Student: The target is a lipocalin-like domain-containing protein from Flavobacterium: MVLSLFTFANCKNNQDKILGGTWSIKEIRVNQKNFLPFLYVNTFGFHCEDKSAWFHASYFFESDKLANWEVVENNGIFDSIKIKSKIKIYNDSFKIKITKSTESEQLHLIMESKNVYISAYKIVDDY

The starting binder is an antibody Fv: VH: EVQLVQSGAEVKKPGESLKISCKGSGYSLTNGPVSWVRQMPGKGLEWMGFIFPSSSKTNYAPSFQGQVTISADKSISTAYLQWSSLKASDTAMYYCARLDENGLPGGYASWGQGTLVTVSS VL: DIQMTQSPSSLSASVGDRVTITCRASQSVDTMVAWYQQKPGKAPKLLIYAADDLESGVPSRFSGSGSGTDFTLTISSLQPEDFATYYCQQLYKLPFTFGQGTKVEIK

Co-folded model of the target and the binder:
Amino acid sequence: MVLSLFTFANCKNNQDKILGGTWSIKEIRVNQKNFLPFLYVNTFGFHCEDKSAWFHASYFFESDKLANWEVVENNGIFDSIKIKSKIKIYNDSFKIKITKSTESEQLHLIMESKNVYISAYKIVDDY
Amino acid sequence: EVQLVQSGAEVKKPGESLKISCKGSGYSLTNGPVSWVRQMPGKGLEWMGFIFPSSSKTNYAPSFQGQVTISADKSISTAYLQWSSLKASDTAMYYCARLDENGLPGGYASWGQGTLVTVSS
Amino acid sequence: DIQMTQSPSSLSASVGDRVTITCRASQSVDTMVAWYQQKPGKAPKLLIYAADDLESGVPSRFSGSGSGTDFTLTISSLQPEDFATYYCQQLYKLPFTFGQGTKVEIK
């Protein structure tokens, strides 16, 4: 009965557990234009324990391993995430939608701000 | 607005070394690369390569790989272009440039004033 | 490397003329093309980015279009200050190559 407590000790709530981990980017648009070809690595991540986030470099910006994230409540619903990053396209508030893929059973995240759209699948949980 | 200020014109002989600089003004560093562009007399623009100042990671166009060294000192917001042994064919105007700070995919919105390098015997 | 080929190499036009400059990429660059104006002795000035987005402070007589391999810069009514050399550049894949330039001369 003790082993299960070590697995989840640092995530504060279910939304943090769901978002925590490494996400593989399937699609990213910036100002409605395909941005995927410009990323050196098509992943990003959220860490539950310290609420840090990391974003890889592109042709246009260096990586940010010291970003922060917070799930935001709107009218009792946790449907957005606020990201603080030195990378301007990620430094925003995003509406989020999380579903389970019908084909792979993977979690699918859609993140959308005024200027950015991201579709990603979780590949590593954050324990 | 980021302003890029380059070092002054240089007159050199073949075989000499040279290091020219590009200093960004302002107290906020952009998160984008600093690029170098060559323009030979009467010719077009040639993209030479870039450096990310924080990591010192570089990328060179193939024709410039091994011909020049791009470096940076992020503590003074300065990028450098360096030759170990100049050739007469290195005579050109050299520009530094930066991509738009807003992180959007775009073009080179900020350019230095250029550094004229003349290599003659 | 992706080659960018501009047409024409030079042209002469009168004030008020509509001027069209083309740029062809050797492979698809999506919409990742920028256009620059350069006057003698001056650094290039960004006019258009992402094929069709006008840079802040650039007159609206300048416009860009295209995607994939074929791109166009248009000056709807040529002005005396538009005498310059124009360059396209792709920013899709490193190295970020330029076209060879188009010199626009005012008659």

Where do they meet?

Tutor: Mostly on target loops. VH meets Y59, F60, F61 and E62, plus V30, F35 and K88. VL shares Y59 and F60 and reaches K33 and the helical P37 and F38. Binder residues carry VH or VL, all others are the target's, and numbering is sequential along each chain. All structures and binding outcomes here are computed, not measured.

Student: Do VH P53A, VH L99N and VH E101K together help or harm binding?

Tutor: They harm predicted binding. Originally VH L99 rests against F60, while VH P53 grazes E62 and VH E101 grazes K88. The mutant cannot be placed reliably, but a polar amide beside F60 and a positive charge near K88 are plausible liabilities.

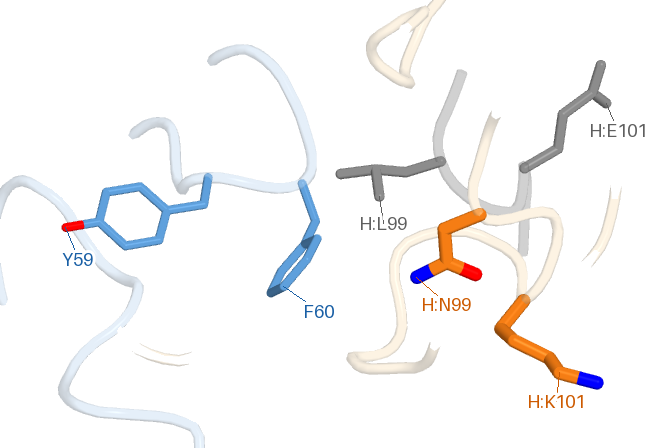
VH L99N and VH E101K are shown near Y59 and F60, with old side chains gray, new ones orange and target residues blue. Throughout, dashed lines are the polar contacts of just the one model drawn; only those that persist from model to model count as bonds in the text.

Student: Do VH S54H and VH G103I affect binding?

Tutor: They seem to: predicted binding improves, making this the current lead. VH S54 hydrogen-bonds to E62; histidine makes a backbone hydrogen bond and also packs against it, which may explain the gain. VH 103 has no stable contact before or after, though its contribution cannot be excluded. The salt bridge from VL D53 to K33 is lost.

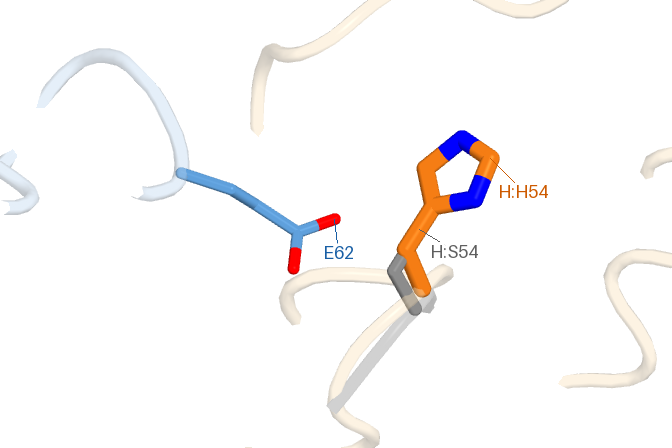
VH S54H is shown with E62.

Student: How do VH N31D, VH L99V and VH L104A affect the bound state?

Tutor: It is predicted to be greatly destabilised. Aspartate loses the hydrogen bonds of VH N31 to E62, perhaps through charge repulsion. Alanine gives up the packing of VH L104 against F35, F60 and F61, and its backbone bond to target N31. Valine keeps the F60 contact.

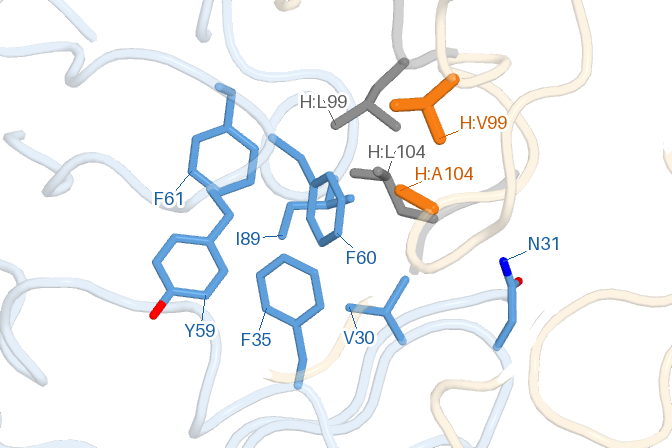
VH L104A and VH L99V are shown with F35, F60 and F61.

Student: Good or bad for binding: VH G32L, VH L99V and VH L104Y?

Tutor: Good, by prediction, and all three enter the current lead. VH Y104 packs against F60, F61 and now I89, and adds a hydrogen bond to the F60 backbone. A ring with a polar tip may suit this patch. VH V99 still meets F60, while VH L32 only brushes it.

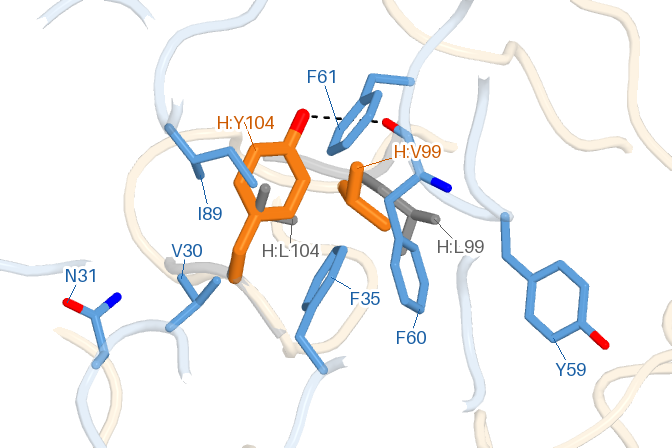
VH L104Y and VH L99V are shown with F60, F61 and I89.

Student: With VH F50Y, VH S55K and VL F96V, does the mutant hold on as well?

Tutor: No, it is predicted to hold far less well, and its placement is uncertain. In the current lead, VH S55 hydrogen-bonds to E62, VL F96 lies against Y59 and F60, and VH F50 skims Y40 and Y59. Lysine may be too long despite its complementary charge, and valine too small.

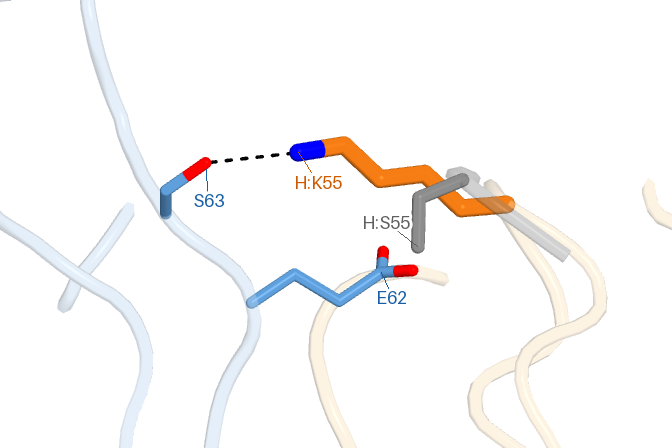
VH S55K is shown with E62 and S63.

Student: Stronger or weaker with VH N31D, VH H54S and VH Y104L?

Tutor: Weaker, as modelled. Both VH 31 and VH 54 lose their backbone bonds to E62. Leucine at VH 104 keeps its F60 packing but loses F61, I89 and the bond to the F60 backbone. Either region could account for the decline.

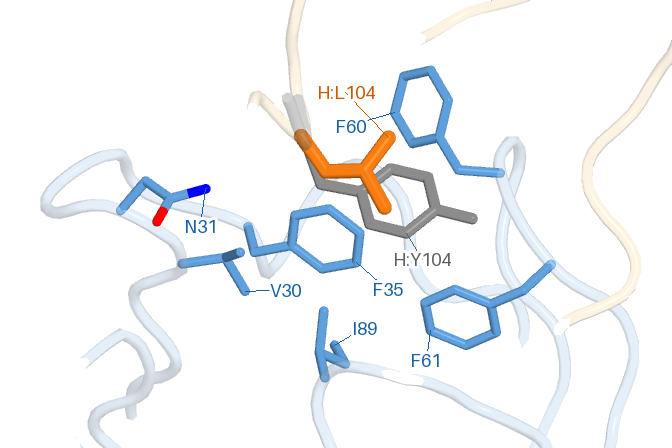
VH Y104L is shown with F60, F61 and I89.

Student: Do VH N31S, VH P53L and VH Y104F help or harm?

Tutor: They harm predicted binding greatly. Serine loses the bonds from VH N31 to the E62 and K86 backbones, and VH 53 loses its faint E62 contact. Phenylalanine packs broadly against V30, F35, F60, F61 and I89, but has no hydroxyl for the F60 backbone. Packing apparently cannot offset the lost hydrogen bonds.

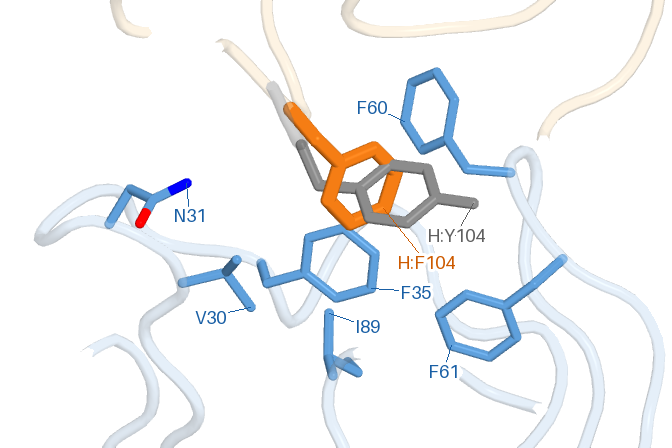
VH Y104F is shown with V30, F35, F60, F61 and I89.

Student: Do VH P105V and VL D53N affect binding?

Tutor: They seem to: predicted binding weakens sharply. Beforehand, VH P105 nestles against K33, F35 and F38, and VL D53 just reaches K33. The mutant has no trustworthy pose, but removing proline may loosen CDR-H3, and asparagine removes a charge complementary to K33.

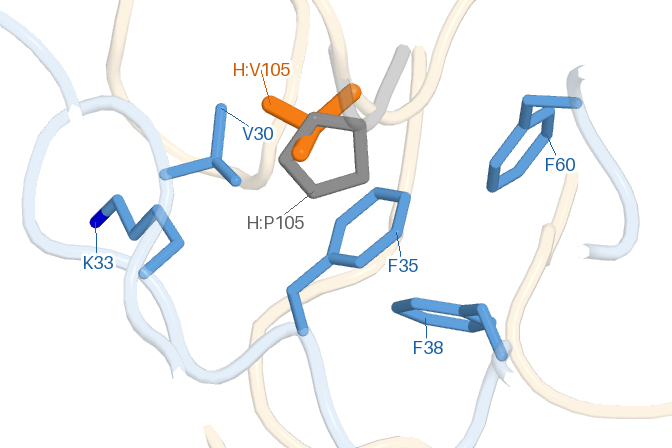
VH P105V is shown with K33, F35 and F38.

Student: What do VH T30F, VH V99P and VL D30K do to the bound state?

Tutor: It is heavily destabilised in the prediction, with no dependable pose. VH T30 and VL D30 only graze E62 and N34, respectively, so their contacts explain little. VH V99 sits against F60, where proline might distort the base of CDR-H3.

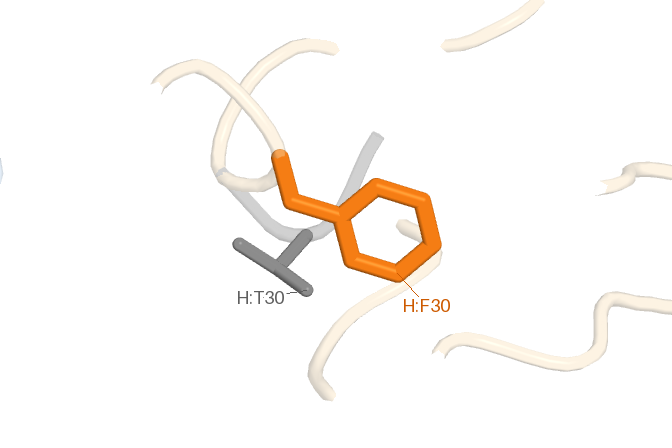
VH T30F is shown with the mutant laid onto the earlier pose and no target residue close enough to draw.

Student: Good or bad: VH F50Y and VL D53P?

Tutor: Bad for predicted binding. Tyrosine turns a glancing contact into a hydrogen bond to the Y59 backbone, while proline loses a light touch on K33. Elsewhere, VH N31 and VH H54 lose backbone bonds to E62, which may outweigh the new bond.

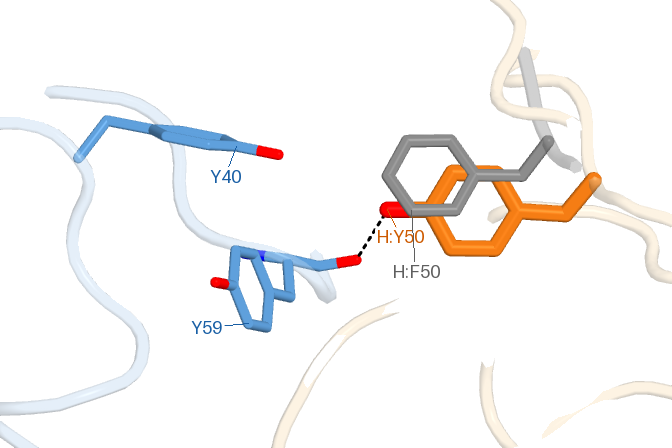
VH F50Y is shown with Y40 and Y59.

Student: Does the mutant with VH P33G and VL D52R hold on as well?

Tutor: No, its modelled hold is far weaker. VH P33 presses against F60, which glycine hardly reaches. Arginine removes the salt bridge from VL D52 to K33 and may repel that lysine. VH Y104 also loses its F60 packing.

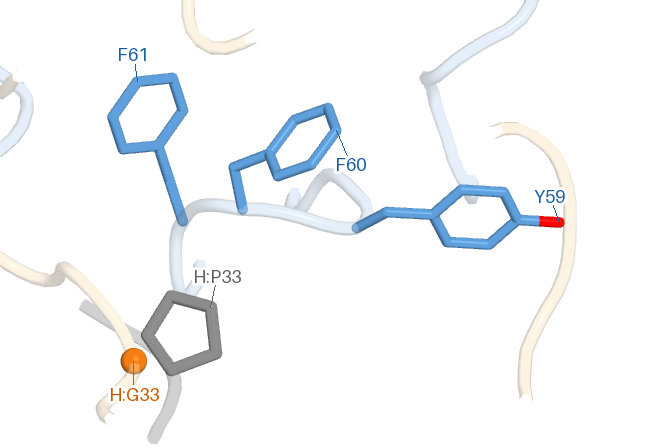
VH P33G is shown with Y59, F60 and F61.

Student: Stronger or weaker with VH P33H, VH D100S and VL L91M?

Tutor: Much stronger, by prediction, and this becomes the current lead. Histidine keeps the F60 packing and adds hydrogen bonds to the Y59 and F60 backbones. Unlike proline, it has a backbone NH to donate, a plausible advantage, though the edits are not separated. VL M91 meets F60 as leucine does, and VH 100 has no stable contact either way. VH L32 and VH F52 gain aromatic contacts, while VH N102 loses its bond to K88.

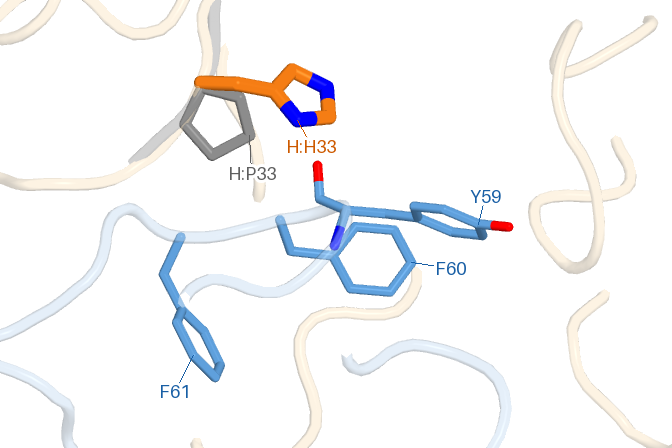
VH P33H is shown with Y59, F60 and F61.

Student: Do VH I103L, VL A50Q and VL Y92P help or harm?

Tutor: They do great harm to predicted binding. VH I103 now lies against V30, K88, I89 and N115, and leucine keeps those partners, just as VL Q50 keeps K33. Proline at VL 92 retains F38 but loses P37, and might reshape CDR-L3. VH H54 also loses E62, so the cost may be partly indirect.

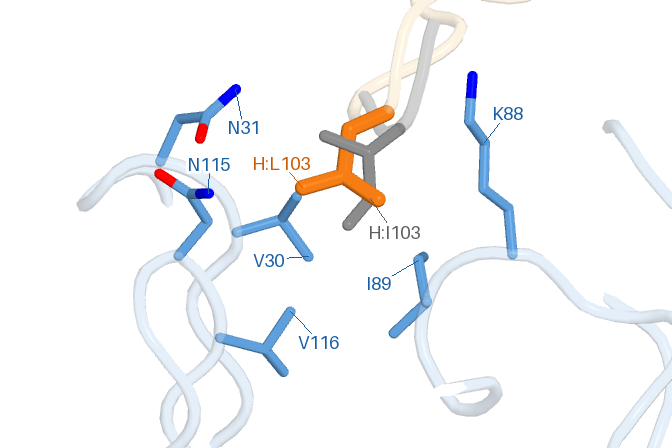
VH I103L is shown with V30, K88, I89 and N115.

Student: Do VH L32I, VH I103R and VL F96I affect binding?

Tutor: Apparently so: computed binding weakens greatly. Arginine leaves the patch that VH I103 occupies, perhaps repelled by K88, and only brushes target N31. VH I32 loses firm contact with F61, and VL I96 with Y59 and F60, suggesting that shape matters as well as hydrophobicity.

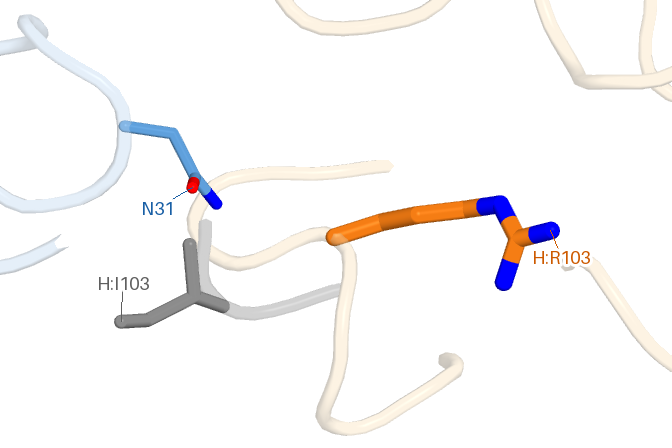
VH I103R is shown with target N31, with the old binder laid onto the new pose.

Student: How do VH F50S, VH Y104D and VL M32F affect the bound state?

Tutor: It is predicted to be strongly destabilised. In the current lead, VH Y104 packs against V30, K33 and F35 and bonds to the N34 backbone; aspartate offers only a hydrogen bond to target N31. VL F32 keeps F38 but trades F60 for K33, and VH S50 loses faint contacts with Y40 and Y59. Reduced hydrophobic packing is a likely cause.

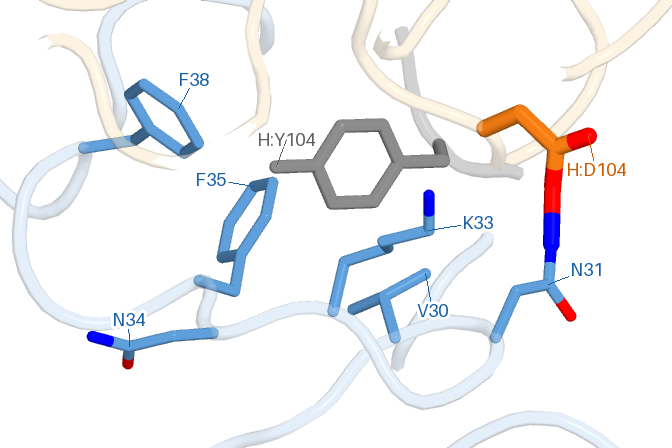
VH Y104D is shown with target V30, N31, K33, N34 and F35.

Student: Which design is best overall?

Tutor: The current lead, carrying VH G32L, VH P33H, VH S54H, VH L99V, VH D100S, VH G103I, VH L104Y and VL L91M: VH: EVQLVQSGAEVKKPGESLKISCKGSGYSLTNLHVSWVRQMPGKGLEWMGFIFPHSSKTNYAPSFQGQVTISADKSISTAYLQWSSLKASDTAMYYCARVSENIYPGGYASWGQGTLVTVSS VL: DIQMTQSPSSLSASVGDRVTITCRASQSVDTMVAWYQQKPGKAPKLLIYAADDLESGVPSRFSGSGSGTDFTLTISSLQPEDFATYYCQQMYKLPFTFGQGTKVEIK

It is predicted to bind far better than the start, with a confidently modelled interface.

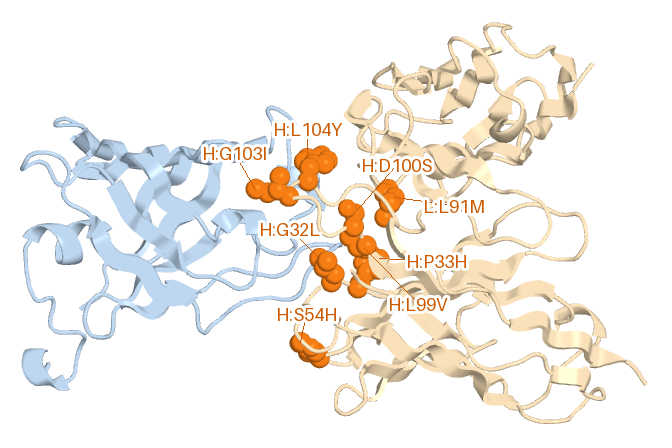
The final complex is shown with the target pale blue, the binder pale orange and side chains that differ from the start as orange spheres.

Student: What does this target want from a binder?

Tutor: The predictions favor hydrophobic packing around Y59, F60 and F61, supplied by aromatic VH F52 and VL F96 and nonpolar VH L32, VH V99, VL M32 and VL M91. They also favor hydrogen bonds along that stretch: VH H33 to the Y59 and F60 backbones, and VH N31, VH H54 and VH S55 to E62.

Around this centre, they favor hydrophobic VH I103 between V30 and I89, VH Y104 and VH P105 against F35, aromatic VL Y92 on P37 and F38, and acidic VL D52 and VL D53 beside K33.

They disfavor mutants that shrink or charge the packing residues, put like charges near K33, E62 or K88, or introduce prolines into the binding loops. Because the edits come in groups, each single-position preference remains an inference.